Designing an antibody against a Bacillaceae DUF2642 protein

A leucine on a short helical turn was the most distinctive residue of this site, surrounded in the starting model by both chains of an antibody Fv. It belonged to the target, a DUF2642 domain-containing protein from Bacillaceae.

Target sequence: MTYSFLEEETIYNAMETNSSVSFYVFDHLALGETIITGKTIFIDYNNKHFRLVKDTTEEILYLPFSMISKITK

Starting antibody: VH: QVQLVQSGSEVKKPGASVTVSCKASGYTFTKDLIHWVRQAPGQGLEWIGLIETNTGFPNYGQKFEDRVSMTRETSISTAYMELRSLRSDDTAVYYCLTYIPRGGSLFDYWGQGTLVTVSS VL: DIQMTQSPSTLSASVGDRVTITCRASQTVTDSLAWYQQKPGKAPNILIYKASSLTNGVPARFSGGGSGTEFTLTISGLQPDDFATYYCQQGDNLKSTFGQGTKVEIK

Backbone model:
Amino acid sequence: MTYSFLEEETIYNAMETNSSVSFYVFDHLALGETIITGKTIFIDYNNKHFRLVKDTTEEILYLPFSMISKITK
Amino acid sequence: QVQLVQSGSEVKKPGASVTVSCKASGYTFTKDLIHWVRQAPGQGLEWIGLIETNTGFPNYGQKFEDRVSMTRETSISTAYMELRSLRSDDTAVYYCLTYIPRGGSLFDYWGQGTLVTVSS
Amino acid sequence: DIQMTQSPSTLSASVGDRVTITCRASQTVTDSLAWYQQKPGKAPNILIYKASSLTNGVPARFSGGGSGTEFTLTISGLQPDDFATYYCQQGDNLKSTFGQGTKVEIK
């Protein structure tokens, strides 16, 4: 089972329930993972990214699936 | 080994557009983030945006969202940045850059820079 | 976008001095924080990543510190090669911003 299938389903389910989740994102300057927490408002399956409203700032972020290593609720 | 080679300098009039190219070699281009940064004469560094080369997905700095487009052509390992509706304060050296993790460290690789001059 | 403010803008120092440059963020940021050195006519190059990790090959007199909203670059025992402009950069949210730069000049 690849992470991309699990992560897409998790993102979809969080969007459907309007739930906040934490995304672990690879970050070169950190040479590791950083955490972004928010609610998904749109998923672009064809272009492999999703749109997130960050919990702390309400900023809209665009995150590619390929940069997500882990999702926790 | 790792090398980013940019297109040559440009002179443009206000209102025009410019596209700068950045050809990568010496590493796997399709698993990368290419950043674009500019520096006006005598000024500091300004981040313009990035493109994720696998998907072509871009993220732009807020200042540039309305005027910039970043794309890539994977078959020739080349990233592109287009800046539209040019004005004189867009005169700057434009750099592409990438980060390569290696040996438990992080290294940055910069293109040679492309001077874009906007004058009437 | 997250704003990064460096201080001082210019710093005069002598060889052998210990100098400290500060970078403040407009909001809390992660350790996705880097420091760069740039000499006139050249592209910048990274010194520090992950707030405090030294890039391989960078002299040990350079060190980074801080977290949250305040970060520092320290040069212990300034050398002639260290007269340059220094920038901080944050990389949160798959975006980035640079500080405005600090020019280190020989006294």

All structures and binding effects described here came from computation rather than experiment. Residues are numbered sequentially along each chain, not by an antibody scheme.

That leucine, target L29, lay against heavy-chain Y99 and L106 and light-chain A34 and Q89. On the target's strands, heavy-chain F57 met H49, Y62 and P64, while light-chain L94 reached a nonpolar patch around target L63. The starting antibody was the first running best, and each variant was built on, and compared with, the running best of the moment.

With light-chain Q27W + K50F, the modelled interface deteriorated sharply. Light-chain Q27 had only grazed target T57, whereas K50, in CDR-L2, had rested on target A30 and shared a backbone hydrogen bond with target L29. Phenylalanine has the same backbone groups, so its bulk or lack of charge was the likelier difficulty there, but the variant gave no reliable binding geometry to inspect.

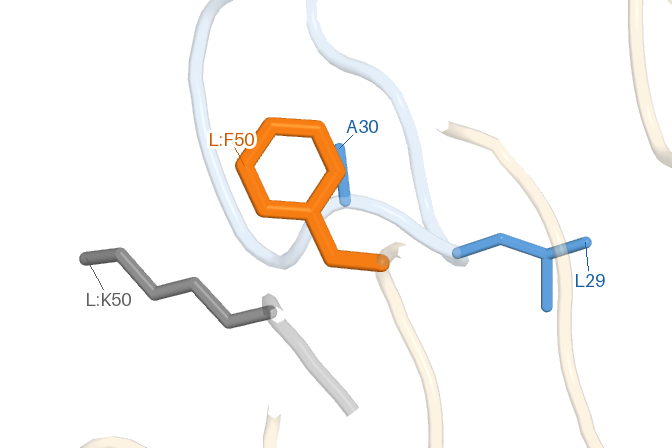
Light-chain K50F is shown with the old side chain in gray, the new one in orange, and target L29 and A30 in blue. Here and below, any dashes link polar atoms that lie close in one sampled model; the discussion ignores those that don't recur across predictions.

The variant light-chain S32Y + Y49D was predicted to bind far more weakly. Light-chain S32, in CDR-L1, had hydrogen-bonded to target D27, and framework Y49 had covered target L31. The new antibody could not be placed with confidence. A large ring may not have fitted the serine's space, and aspartate is a poor partner for leucine.

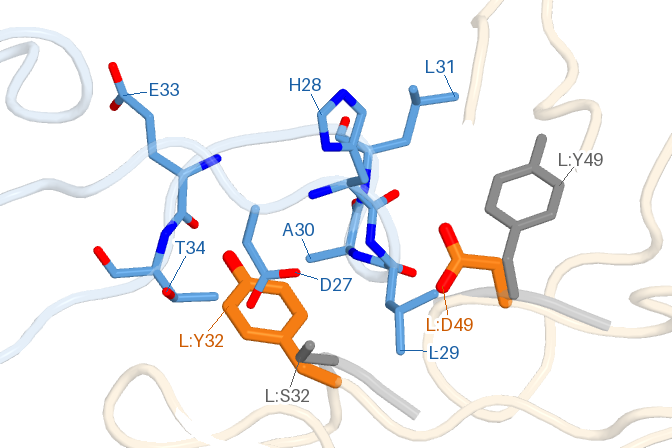
Light-chain S32Y + Y49D is laid onto the earlier pose, near target D27, L29 and L31.

Light-chain D31E + Q89I left predicted binding about the same, and neither mutation was kept. Light-chain residue 31 still only skimmed target L29 and A30, and isoleucine at 89, in CDR-L3, met target L29 as glutamine had. A more hydrophobic neighbor for that leucine brought no evident gain in this pairing.

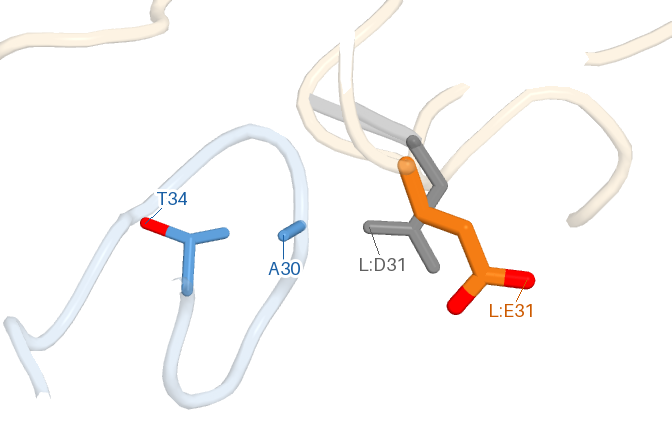
Light-chain D31E appears beside target A30 and T34.

Light-chain Q90M + N93F, both in CDR-L3, was computed to be unfavorable. Light-chain residue 90 remained at the margin of target L29. Light-chain N93 had hydrogen-bonded to target K54 and leaned on L61, but phenylalanine went to target V25, T34, I36 and M67. The antibody shifted, and heavy-chain Y99, P101 and L106 all lost their hold on target H28. Heavy-chain E52 gained a hydrogen bond to target H49, while light-chain D92 approached the similarly charged target E59. The new contacts apparently did not repay the disturbance.

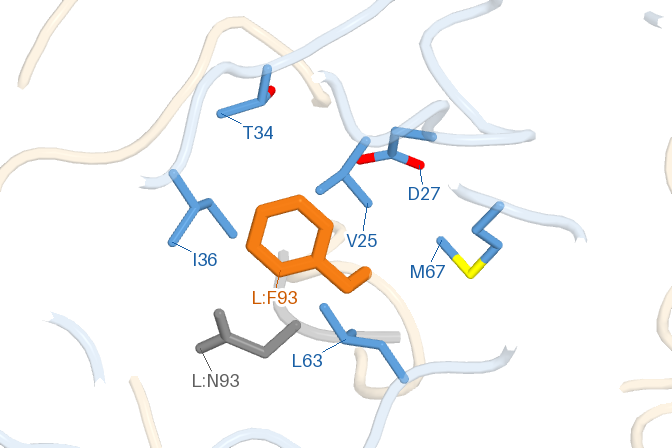
Light-chain N93F is shown among target V25, T34, I36 and M67, with the old binder laid onto the new pose.

For heavy-chain T55Y + light-chain T30Y + S32Y, the modelled interaction got much weaker. The original residues had touched target K48, T34 and D27, respectively, and no dependable complex emerged with tyrosines in their place. Crowding was a plausible cause. Light-chain S32Y had now appeared in two large setbacks, though never alone.

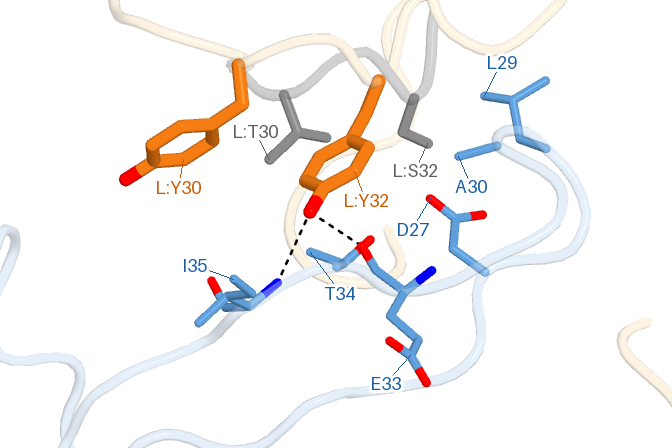
Light-chain S32Y + T30Y is drawn near target D27, A30 and T34.

Heavy-chain F57H + light-chain N93S + L94D was predicted to bind much worse. Light-chain L94 had nestled among target V25, L63, P64 and M67, where an aspartate would have to shed water without an opposite charge to compensate. That was a reasonable suspect, but the other mutations also altered contact residues, and the resulting arrangement was uncertain.

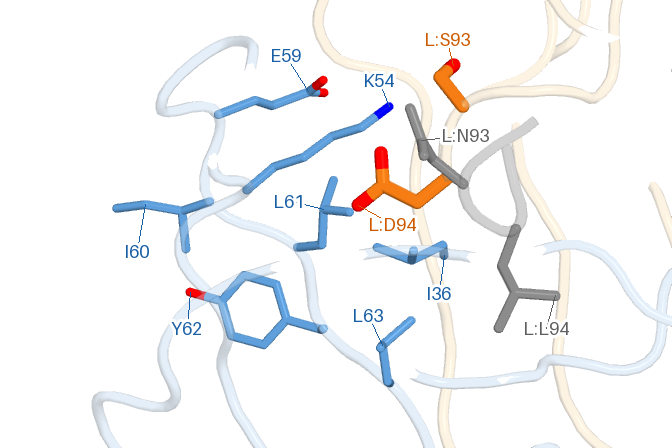
Light-chain L94D + N93S is laid onto the earlier pose, near target K54, L61 and L63.

The modelled interface deteriorated with heavy-chain F57I + P101R. In CDR-H2, isoleucine kept target H49 and Y62 but lost P64. In CDR-H3, arginine kept target L31 and exchanged H28 for F26. Either lost contact could have mattered, as could removing the proline's restraint on the loop.

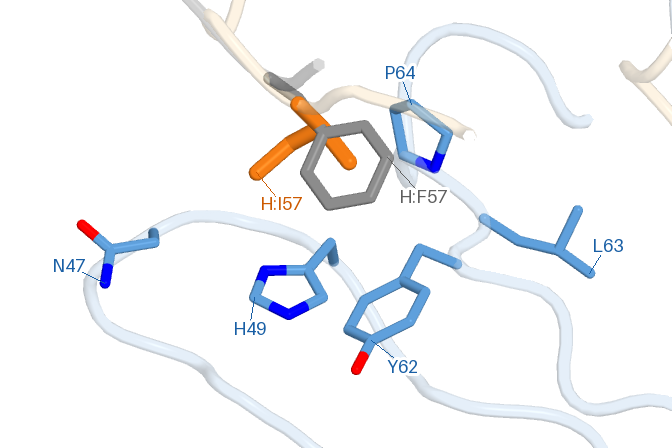
Heavy-chain F57I is shown with target H49, Y62 and P64.

Heavy-chain S105E + light-chain D31T + N93G was predicted to bind more tightly, and it became the running best. Heavy-chain residue 105 and light-chain residue 31 remained peripheral. Light-chain G93 gave up the asparagine's contacts with target K54 and L61 and formed a backbone hydrogen bond to target D27. Elsewhere, heavy-chain N59 settled against target Y62, heavy-chain P101 reached target F26, and light-chain D1 gained a backbone hydrogen bond to target E59. Glycine's small size and flexibility may have let the antibody seat better, although its contribution was not isolated. All three mutations were carried forward.

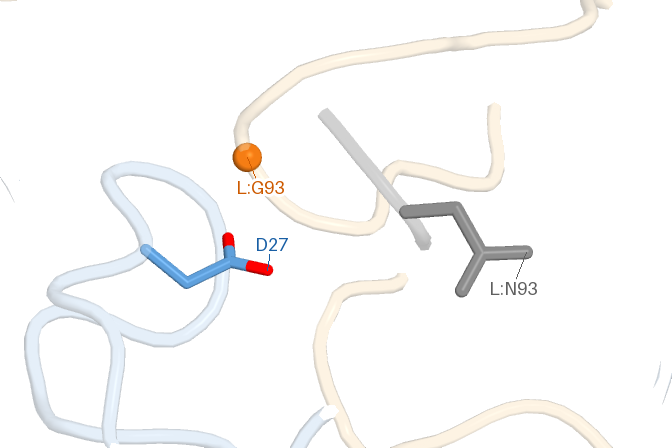
Light-chain N93G appears beside target D27, with the old binder laid onto the new pose.

Heavy-chain Y99T + P101L + light-chain G91M was computed to be highly unfavorable. Heavy-chain Y99 and P101 had together covered target F26, H28, L29 and L31, and light-chain G91 had sat at the edge of target D27 and L29. No trustworthy pose was found. Removing a ring on one side of the helical turn while adding bulk on another may have spoiled the fit.

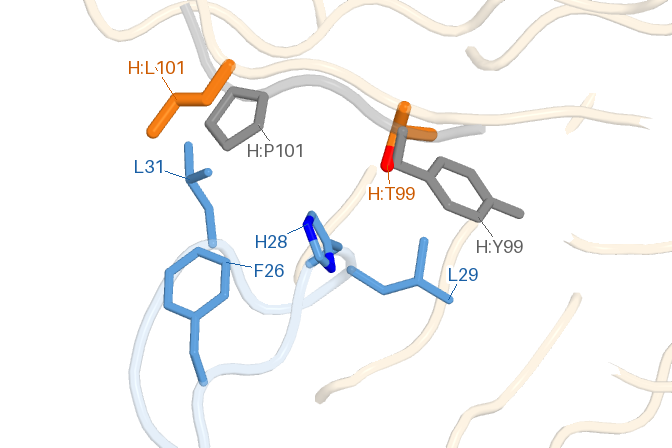
Heavy-chain Y99T + P101L is laid onto the earlier pose, around target F26, H28, L29 and L31.

With heavy-chain E105Y + light-chain G93V, the antibody was predicted to bind far worse. Heavy-chain residue 105 still only brushed target L31. The valine kept the backbone bond to target D27 and added contacts with target V25, I36 and M67, and heavy-chain E52 bonded to target H49. However, heavy-chain P101 lost target F26, and light-chain D92 neared target E59, as it had in the N93F variant. Charge repulsion may have contributed, but the contacts did not fully explain so large a drop.

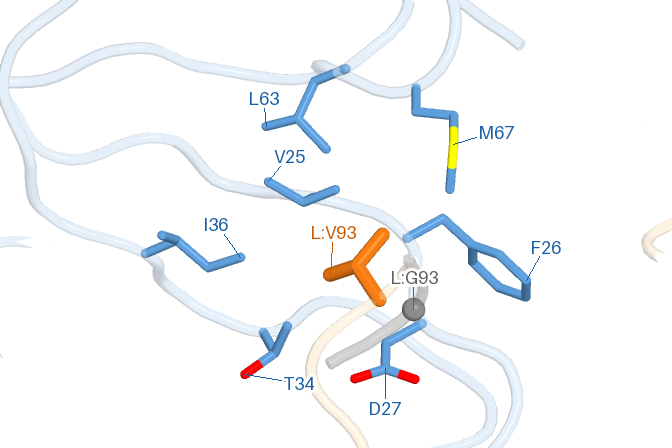
Light-chain G93V is drawn with target V25, D27, I36 and M67.

Heavy-chain N59M + light-chain S32I made the modelled interaction much weaker. Heavy-chain N59 had lain against target Y62 and hydrogen-bonded to its backbone, whereas methionine hardly reached it. Light-chain I32 traded the bond to target D27 for nonpolar contact with target L29 and A30. Other contacts rearranged, with heavy-chain Y99 gaining a backbone bond to target H28 and light-chain A34 leaving target L29. Hydrophobic side chains seemed poor substitutes for well-placed polar ones.

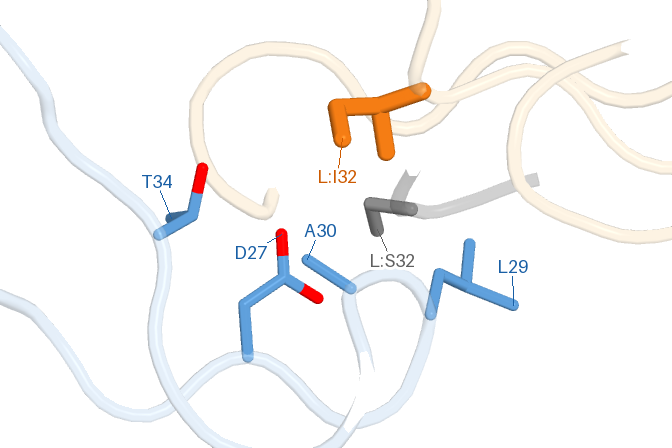
Light-chain S32I appears near target D27, L29 and A30.

The modelled interface deteriorated greatly with heavy-chain Y99H + E105D + light-chain Q89I. The variant's position on the target was unresolved. Light-chain Q89I had been tolerated in an earlier pairing and heavy-chain residue 105 was peripheral, so suspicion fell on the smaller, more polar histidine replacing the tyrosine against target H28 and L29.

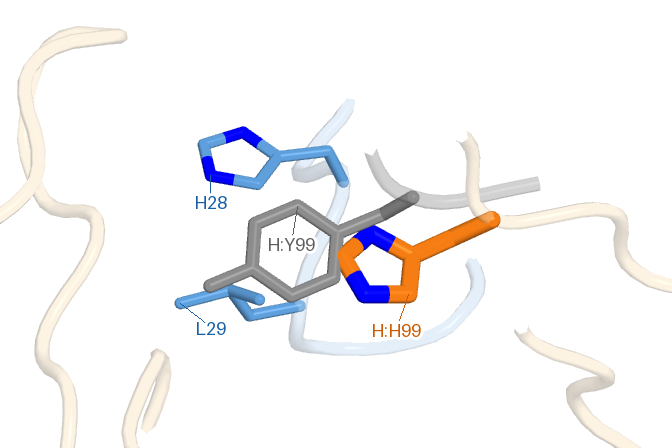
Heavy-chain Y99H is shown beside target H28 and L29.

Heavy-chain G104W + light-chain T31F was predicted to bind much more weakly. The glycine had made only glancing contact with target L31, and the threonine with target L29 and A30. No convincing complex was obtained. Such marginal positions may still have lacked room for aromatic rings, or CDR-H3 may have needed its glycine to hold its shape.

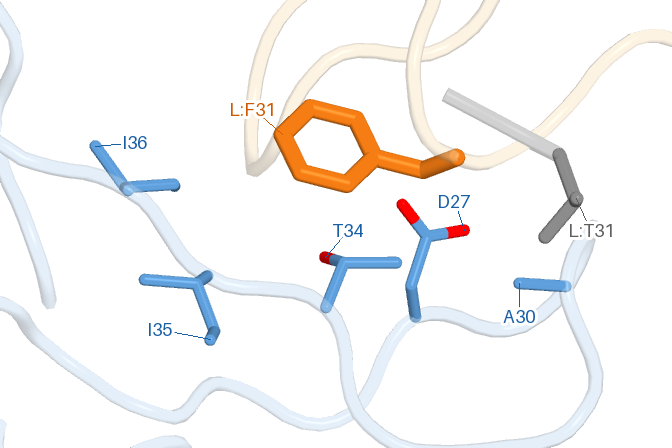
Light-chain T31F is laid onto the earlier pose, near target D27, A30 and T34.

With heavy-chain T55S + F57L, the modelled interface improved, and both mutations entered the running best. In the preceding model, heavy-chain F57 had touched target N47, H49 and Y62. Leucine kept target H49 and Y62 and reached L63 and P64 in place of N47. Heavy-chain residue 55 moved from the fringe of target N47 and K48 to that of P64. Leucine's shape may have suited this strand surface. Being aliphatic was evidently no guarantee, since isoleucine had missed target P64, albeit alongside a different mutation.

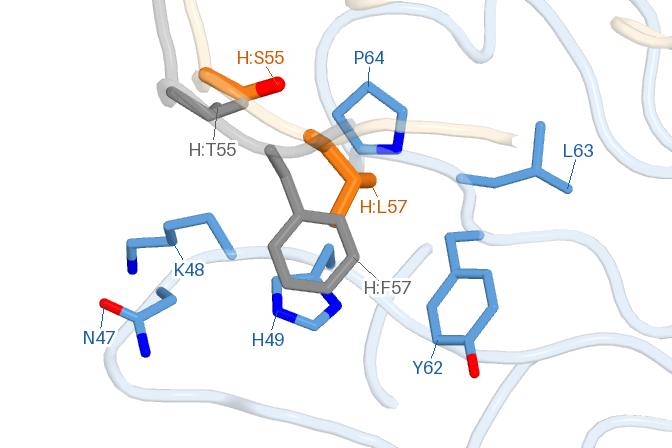
Heavy-chain F57L + T55S is drawn with target H49, Y62, L63 and P64.

Heavy-chain E52Y + L57F + light-chain G93N was computed to be strongly unfavorable. Heavy-chain residue 52 stayed on target M67, but the restored phenylalanine lost target Y62 and L63. Light-chain G93, by then only lightly touching the target, gave way to an asparagine that hydrogen-bonded to target K54 and E59, and heavy-chain D32 gained a bond to target H28. Meanwhile, heavy-chain N59 came away from target Y62 and light-chain L94 from target M67. Those losses apparently outweighed the added hydrogen bonds.

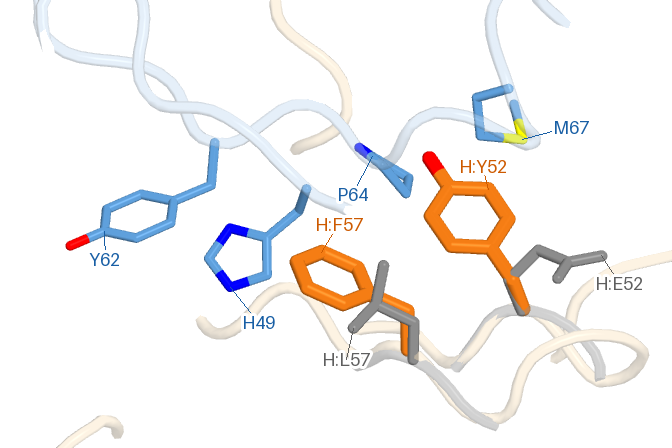
Heavy-chain L57F + E52Y is shown near target H49, Y62, P64 and M67, with the old binder laid onto the new pose.

The best design overall carried heavy-chain T55S + F57L + S105E and light-chain D31T + N93G. It was predicted to bind better than the starting antibody, with moderate confidence in its modelled interface.

Final antibody: VH: QVQLVQSGSEVKKPGASVTVSCKASGYTFTKDLIHWVRQAPGQGLEWIGLIETNSGLPNYGQKFEDRVSMTRETSISTAYMELRSLRSDDTAVYYCLTYIPRGGELFDYWGQGTLVTVSS VL: DIQMTQSPSTLSASVGDRVTITCRASQTVTTSLAWYQQKPGKAPNILIYKASSLTNGVPARFSGGGSGTEFTLTISGLQPDDFATYYCQQGDGLKSTFGQGTKVEIK

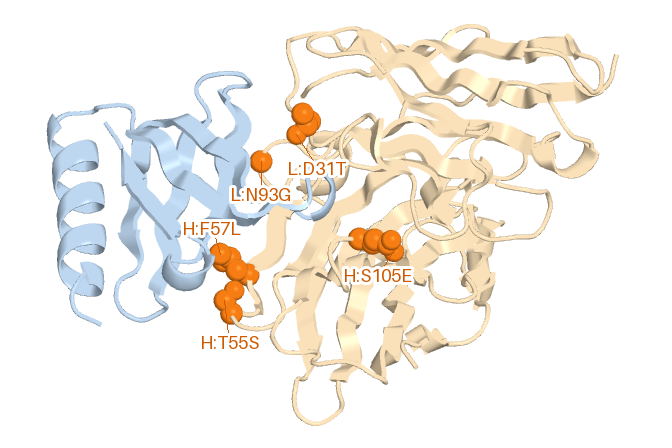
The whole final complex is shown with the target in pale blue, the binder in pale orange, and side chains that differ from the start as orange spheres.

The predictions favored a binder that held both the helical turn and the adjoining strands. Around target H28, L29 and L31, that meant keeping the aromatic and nonpolar lining of heavy-chain Y99, P101 and L106 and light-chain Y49, with a small hydrogen-bonding serine at light-chain 32 for target D27. Along target Y62 to M67, they favored leucine at heavy-chain 57, paired with serine at 55, an asparagine at heavy-chain 59 to bond to the target backbone, and a nonpolar leucine at light-chain 94. At light-chain 93, the best designs had glycine.

The predictions disfavored variants that added bulky rings around the turn, put acidic residues against nonpolar patches, or gained contacts at the expense of target H28 or Y62. Because every variant combined mutations, these preferences for individual positions remained inferences.